# Nanobody variants against an actinomycete putative glutaredoxin

Target, putative glutaredoxin.1 from Actinomycetes: MTKPLPASDEVVLYWRPGCPFCIKLRTQLRFSRLRYTEVNIWKSPDAAAYVRSVADGNETVPTVNVAGHPLVNPSRQELLAAVREHAPQALR

Starting nanobody (VHH): EVQLVESGGGLVQPGRSLTLSCAASGFTFRLYFSGWYRQAPGKQRELVAAIVDDETNYADSVKGRFTISRDNAKNSIYLQMNSLRPEDTALYYCAAHPLSALGPYWGQGTQVTVSS

Modelled complex:
Amino acid sequence: MTKPLPASDEVVLYWRPGCPFCIKLRTQLRFSRLRYTEVNIWKSPDAAAYVRSVADGNETVPTVNVAGHPLVNPSRQELLAAVREHAPQALR
Amino acid sequence: EVQLVESGGGLVQPGRSLTLSCAASGFTFRLYFSGWYRQAPGKQRELVAAIVDDETNYADSVKGRFTISRDNAKNSIYLQMNSLRPEDTALYYCAAHPLSALGPYWGQGTQVTVSS
């Protein structure tokens, strides 16, 4: 299986405008082969609530859900390792 | 208020070089993001080079041929494009993102055409 889905629920990146770590991670991922969905938590109260539920009540971003496994403020290396383990089909 | 203006595009033969410039006003380029995108006819816009937190990144298709740089004194970013190929033909946009809720900001684009 080599073709990723256009709107993958397997890997979801939560971000907000003006967040420096979000800008960095999103840029690094644009140069990678990772297929993922981005969600702006300022435009989605449900997404903000999800982030609070996995980040000790804070709206800490970037936060990435990898096939149900949350990562709070991961490095690119940490994120790609989790994807290889839990959602390898999102790499392409 | 905030403006990005690209220049340096043109018609060139394959194998030649061009330098694109992006002049910014309203902020400094000591930012997390400064980048160059391109959009070829019938294709989606793609990020080809970026400086993020002083680290450079390149798309595989341009790595080794293109070099992004930043001159904070001139409030400008540049894209040196060497060994140009017909597939590099595109409208090239500069983009920047200050550390604020505002942005990213985009230029209007400069056309690069690589043809015999």

The site centres on a helical face of the target bearing Pro20, Ile23, Lys24, Thr27 and Phe31. The starting binder covers the Pro20 end with CDR1 and CDR3, the middle with CDR2, and the Phe31 end with CDR2 and framework residues. Numbering is sequential along each chain and follows no antibody scheme.

All structures and binding outcomes here are computed predictions, not assay results. Each mutant is made from, and compared with, the template, meaning the best design up to that point.

## Mutant 1: N57L+L99R

As far as predicted binding goes, N57L+L99R is beneficial. In CDR2, Asn57 touches only target Phe31, whereas Leu57 also lies against Thr27 and Gln28, and nearby binder Glu55 gains a salt bridge to target Arg76. In CDR3, Arg99 gives up the contact Leu99 makes with target Pro20. Fuller nonpolar coverage of the helix by Leu57 is the likelier source of the gain, though this pair alone cannot show it. Both mutations enter the template.

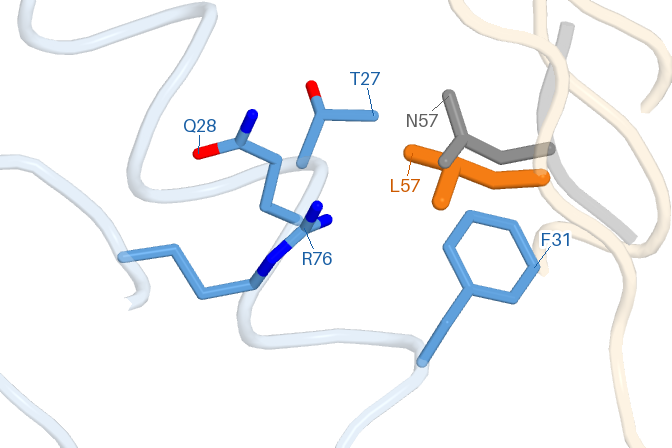
N57L beside target Thr27, Gln28, Phe31 and Arg76, with the old side chain gray, the new one orange and target residues blue. These views use one predicted model apiece and draw its polar contacts as dashes; the text goes by what most predictions agree on, which may be fewer bonds.

## Mutant 2: F33Y+D53I

Introducing F33Y+D53I sharply decreases predicted affinity. In the template, CDR1 Phe33 rests on target Ile23 and Thr27, and CDR2 Asp53 forms a salt bridge with target Lys24. The mutant cannot be placed reliably on the target. Burying a new hydroxyl or losing the charge pair could be responsible, and neither mutation is kept.

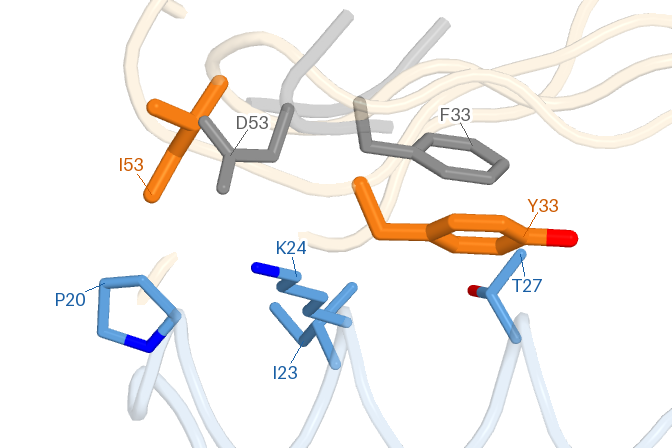
F33Y+D53I with target Pro20, Ile23, Lys24 and Thr27.

## Mutant 3: L57N

The expectation is that L57N greatly weakens binding. It removes the leucine that spans target Thr27, Gln28 and Phe31, and no dependable binding mode remains. Since binder Arg99 is unchanged, this isolates position 57 and points to Leu57 as the useful half of mutant 1. Leucine stays.

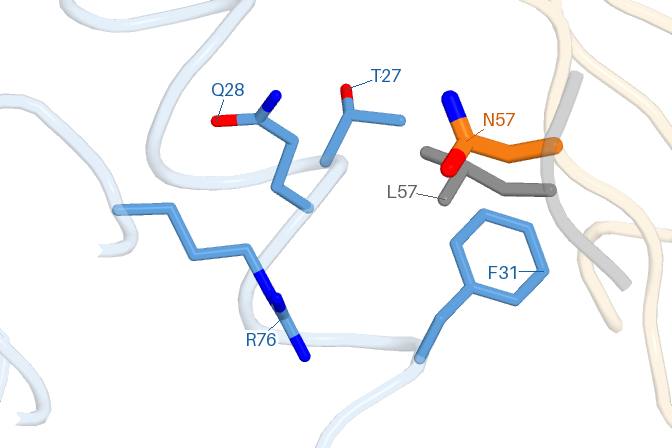
L57N with target Thr27, Gln28, Phe31 and Arg76.

## Mutant 4: D53L

D53L is predicted to be an improvement. Binder Leu53 gives up the salt bridge to target Lys24 but still lies against that residue, and it also reaches target Pro20. The proline ring and the methylene chain of lysine both offer nonpolar surface, which plausibly repays the lost charge pair. The template now carries D53L+N57L+L99R.

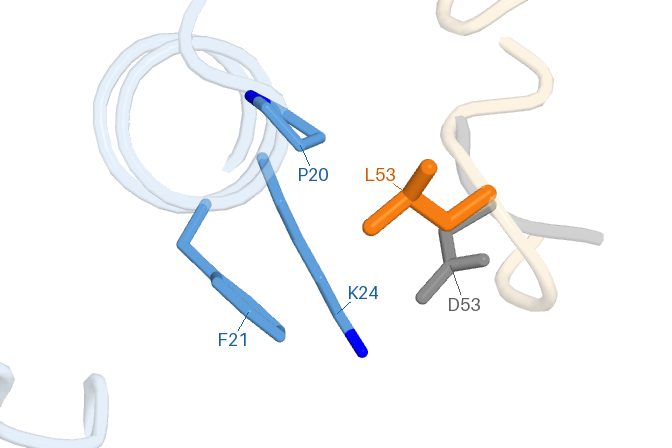
D53L with target Pro20, Phe21 and Lys24, the old binder superposed on the new pose.

## Mutant 5: L53Y+H97A

Modelled binding after L53Y+H97A deteriorates severely. The template has Leu53 against target Pro20 and Lys24, and CDR3 His97 against target Ile23, while the mutant's position is uncertain. Tyrosine may be too bulky, or alanine may leave a gap where the histidine ring sits. The two effects cannot be separated, and both mutations are dropped.

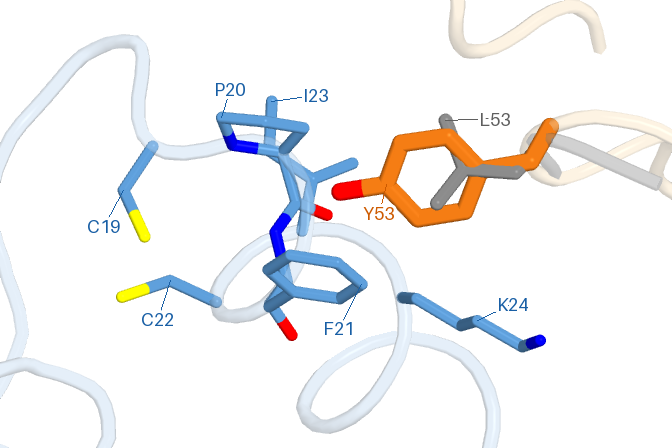
L53Y with target Cys19 through Lys24, the mutant superposed on the template's pose.

## Mutant 6: L57N

For L57N on the Leu53 template, predicted binding is much lower. Without Leu57 over target Thr27, Gln28 and Phe31, the binder again finds no convincing fit. The added nonpolar contact at binder position 53 apparently cannot stand in for it, and the template is unchanged.

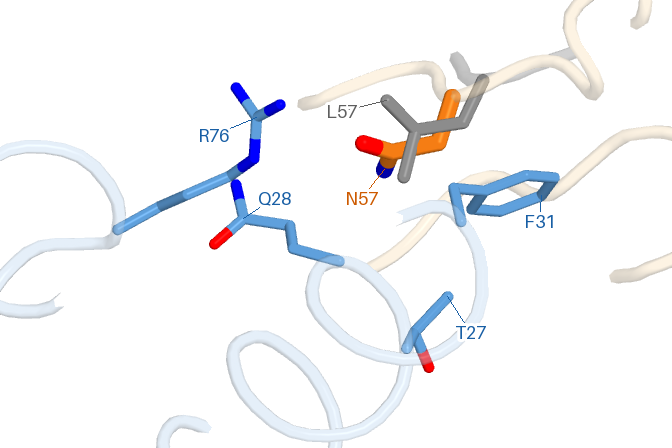
L57N near target Thr27, Gln28, Phe31 and Arg76.

## Mutant 7: L57N+A101R

In terms of computed binding, L57N+A101R is strongly detrimental. CDR3 Ala101 only grazes the target loop at Pro17 and Gly18, whereas binder Leu57 sits squarely on the helix. No reliable complex emerges. L57N alone causes a large drop on this template, so the result says little about Arg101 except that it offers no rescue. Neither is kept.

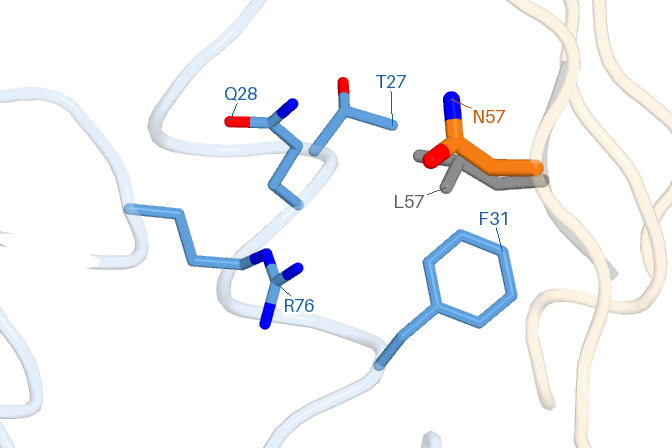
The L57N mutation of this pair, with target Thr27, Gln28, Phe31 and Arg76.

## Mutant 8: Y32L+F33S

Introducing Y32L+F33S into CDR1 greatly reduces expected affinity. In the template, Tyr32 covers target Pro20 and Ile23, and Phe33 meets target Thr27. With both rings gone, the binder has no well-defined placement. Smaller side chains probably cover this part of the helix poorly, though neither mutation can be blamed individually. Both aromatics stay.

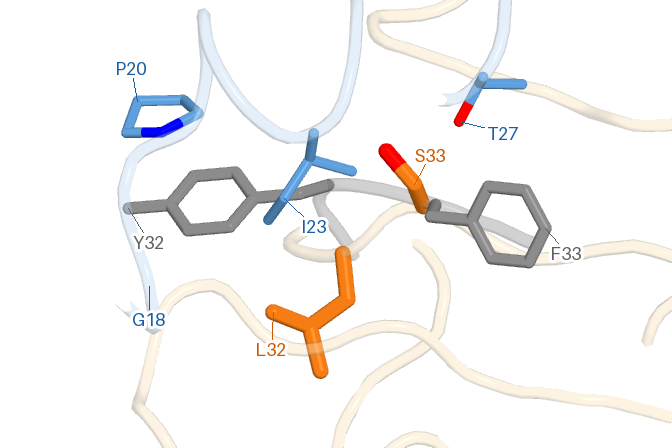
Y32L+F33S with target Gly18, Pro20, Ile23 and Thr27, the mutant superposed on the template's pose.

## Mutant 9: L57Q

The prediction is that L57Q weakens binding substantially. Glutamine has more reach than asparagine, yet it too yields no trustworthy complex when it replaces the leucine on target Thr27, Gln28 and Phe31. This suggests that the patch prefers a nonpolar side chain and that length is not enough. Leu57 is retained.

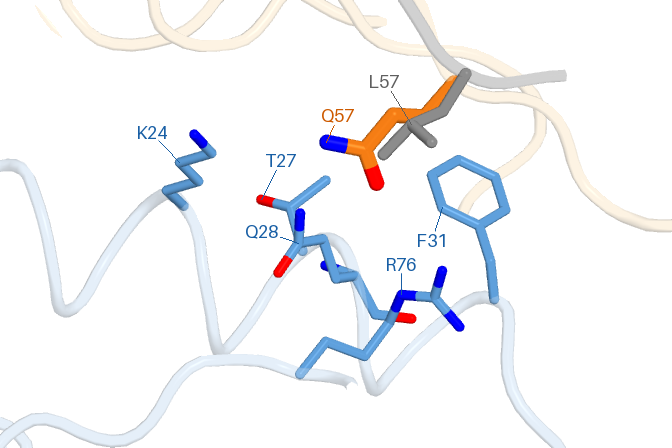
L57Q with target Lys24, Thr27, Gln28, Phe31 and Arg76.

## Mutant 10: V52A+E55G

V52A+E55G is predicted to be a major setback. In the template's CDR2, Val52 nestles among target Ile23, Lys24 and Thr27, while Glu55 hydrogen-bonds to target Gln28 and pairs with target Arg76. The mutant's binding mode is unresolved. Lost packing, lost polar bonds or a loop loosened by glycine could each contribute, and neither mutation is carried forward.

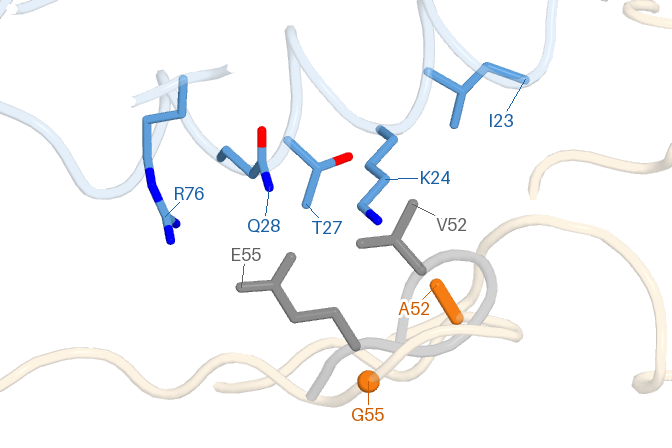
V52A+E55G with target Ile23, Lys24, Thr27, Gln28 and Arg76, the mutant superposed on the template's pose.

## Mutant 11: S100F

Computed binding after S100F improves. CDR3 Ser100 only brushes target Gly18, and Phe100 makes no consistent target contact, so its own contacts do not explain the gain. Binder Leu102, however, now rests against target Trp42, which may mean that the phenylalanine shifts the loop. The template becomes D53L+N57L+L99R+S100F.

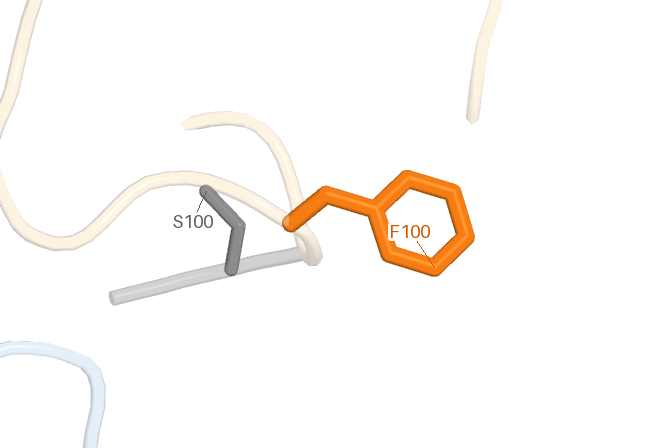
S100F, with no target residue near enough to be drawn.

## Mutant 12: L57N+R99L

For L57N+R99L, expected binding is far lower. Binder Arg99 has no lasting target contact to lose, but Leu57 covers target Thr27, Gln28 and Phe31, and the mutant cannot be positioned with confidence. Asn57 is the probable cause, given its effect alone in earlier mutants. The template stands.

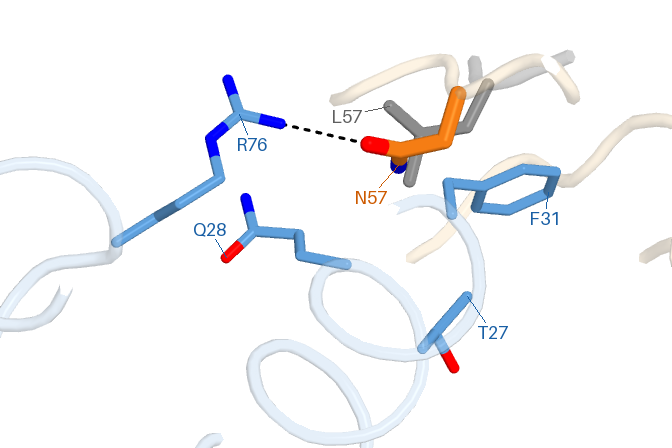
L57N from this pair, beside target Thr27, Gln28, Phe31 and Arg76.

## Mutant 13: L53D+L57N

As far as modelled binding goes, L53D+L57N is detrimental. Asp53 trades contact with target Pro20 for the Lys24 salt bridge, and Asn57 keeps only target Phe31. Binder Phe33 also loses target Thr27, and binder Val52 loses target Ile23. In return, binder Tyr32 hydrogen-bonds to the backbone of target Pro20, which binder Arg99 now touches too. Thinner packing along the helix seems to outweigh these gains, and the pair is not kept.

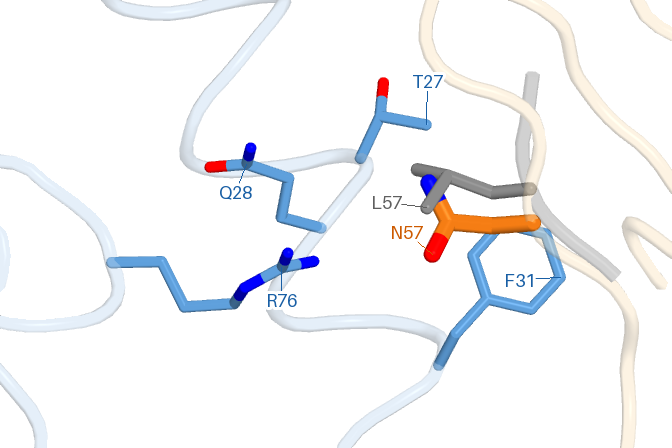
L57N against target Thr27, Gln28, Phe31 and Arg76.

## Mutant 14: L53D+R99L

Introducing L53D+R99L increases predicted affinity. Asp53 restores the salt bridge to target Lys24 and leaves target Pro20, which Leu99 now covers. Binder Tyr32 gains a hydrogen bond to that proline's backbone.

Leucine is favored over aspartate in mutant 4, but with arginine at binder position 99. One reading is that once Leu99 covers the proline, position 53 is more useful pairing with the lysine. Neither mutation is tested alone on this template, and both are carried forward.

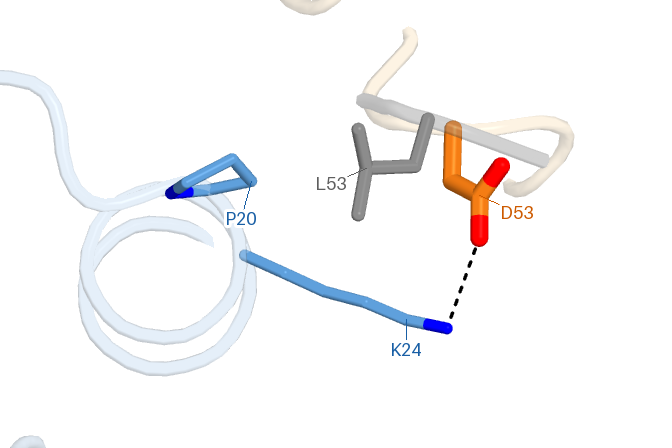
L53D with target Pro20 and Lys24.

## Mutant 15: Y32D

Y32D is expected to weaken binding greatly. Tyr32 lies across target Pro20, Ile23 and Lys24 and makes the backbone hydrogen bond, whereas Asp32 merely touches Pro20. Elsewhere, binder Ala59 leaves target Phe31, binder Leu99 leaves target Pro20, and binder Leu102 loses a backbone hydrogen bond to target Gly18. A short, charged side chain is a poor match for this largely nonpolar patch, and the spread of losses suggests that the ring helps seat the whole binder. Tyr32 stays.

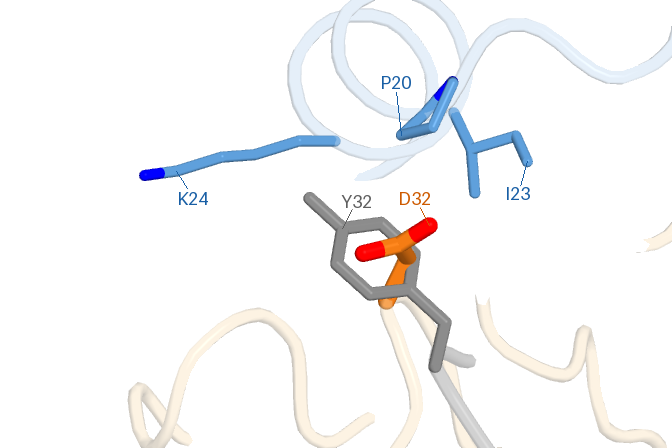
Y32D with target Pro20, Ile23 and Lys24.

## Mutant 16: Y32Q+F33Y

Y32Q+F33Y is computed to be a large setback. Gln32 has no stable hold on the target, and Tyr33 moves from target Thr27 to the vacated Pro20, Ile23 and Lys24. Binder Phe100 and Leu102 pick up target Pro20 and Pro17, respectively. However, binder Leu57 loses target Thr27, binder Ala59 loses target Phe31, and the backbone bond to target Gly18 disappears. A tyrosine one position along appears to fill the patch only by pulling the rest out of register. Neither mutation is kept.

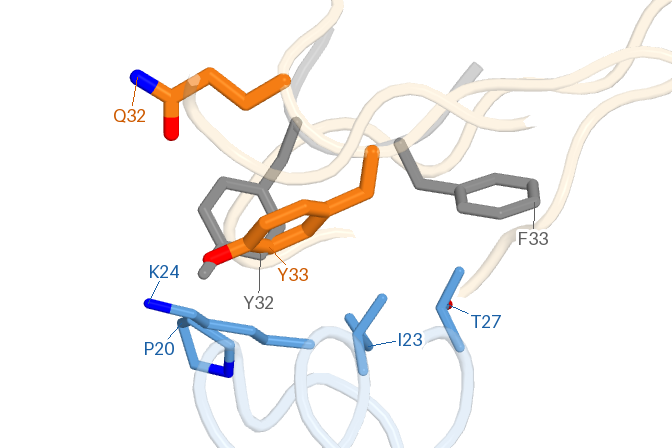
Y32Q+F33Y with target Pro20, Ile23, Lys24 and Thr27.

## Mutant 17: V52S+L57F

Predicted binding after V52S+L57F deteriorates sharply. Binder Val52 and Leu57 together cover the target helix from Ile23 to Phe31, meeting at Thr27, and replacing both leaves no credible binding mode. Serine may be too small and polar, or phenylalanine too large, and this pair cannot distinguish the two. The template is unchanged.

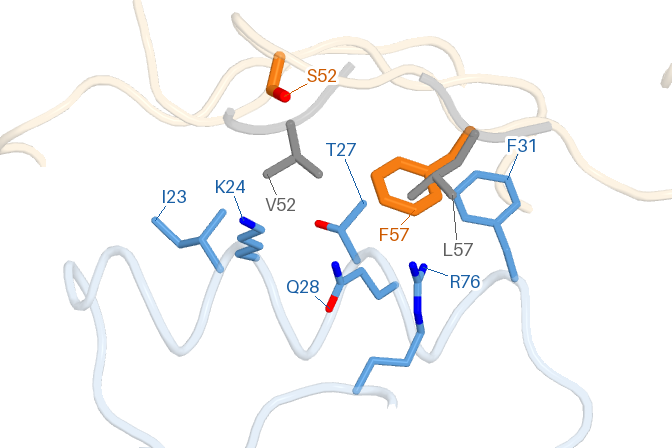
V52S+L57F with target Ile23, Lys24, Thr27, Gln28 and Phe31, the mutant superposed on the template's pose.

## The best design

Highest-ranked sequence: EVQLVESGGGLVQPGRSLTLSCAASGFTFRLYFSGWYRQAPGKQRELVAAIVDDETLYADSVKGRFTISRDNAKNSIYLQMNSLRPEDTALYYCAAHPLFALGPYWGQGTQVTVSS

This is mutant 14, which differs from the start by N57L+S100F, since positions 53 and 99 return to their starting residues. Its predicted binding is far better than that of the start, and its modelled interface is moderately confident.

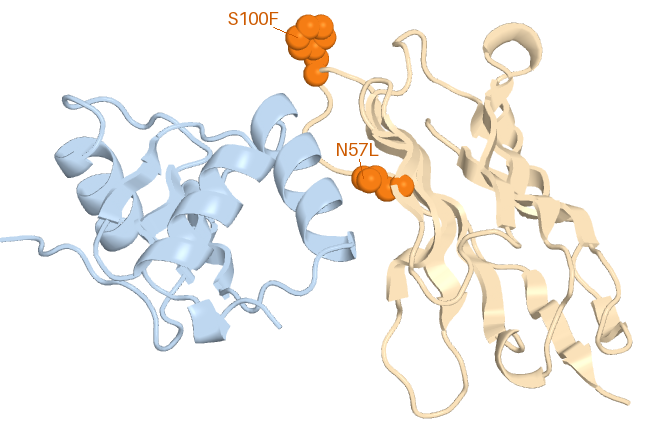
The whole final complex, with the target pale blue, the binder pale orange and the side chains of N57L+S100F as orange spheres.

## What the target wants from a binder

The predictions favor continuous nonpolar cover along the target helix. The best-supported choice is leucine at binder position 57, over target Thr27, Gln28 and Phe31, with binder Leu47, Ala50 and Ala59 also surrounding that phenylalanine. At the other end they favor tyrosine at binder position 32, covering target Pro20, Ile23 and Lys24 and bonding to the backbone. Binder Phe33, Val52 and His97 fill the middle, although they are only ever mutated alongside another residue.

Around this core, the best model pairs binder Asp53 with target Lys24, and binder Glu55 with target Gln28 and Arg76. A leucine on target Pro20 seems useful from either binder position 53 or 99, with Asp53 plus Leu99 the preferred combination. Binder Phe100 is favored too, perhaps because it helps set Leu102 against target Trp42 and Gly18.

The predictions disfavor polar amides at binder position 57, replacing the ring at 32 with aspartate, and paired mutations that shrink the central side chains or make them more polar.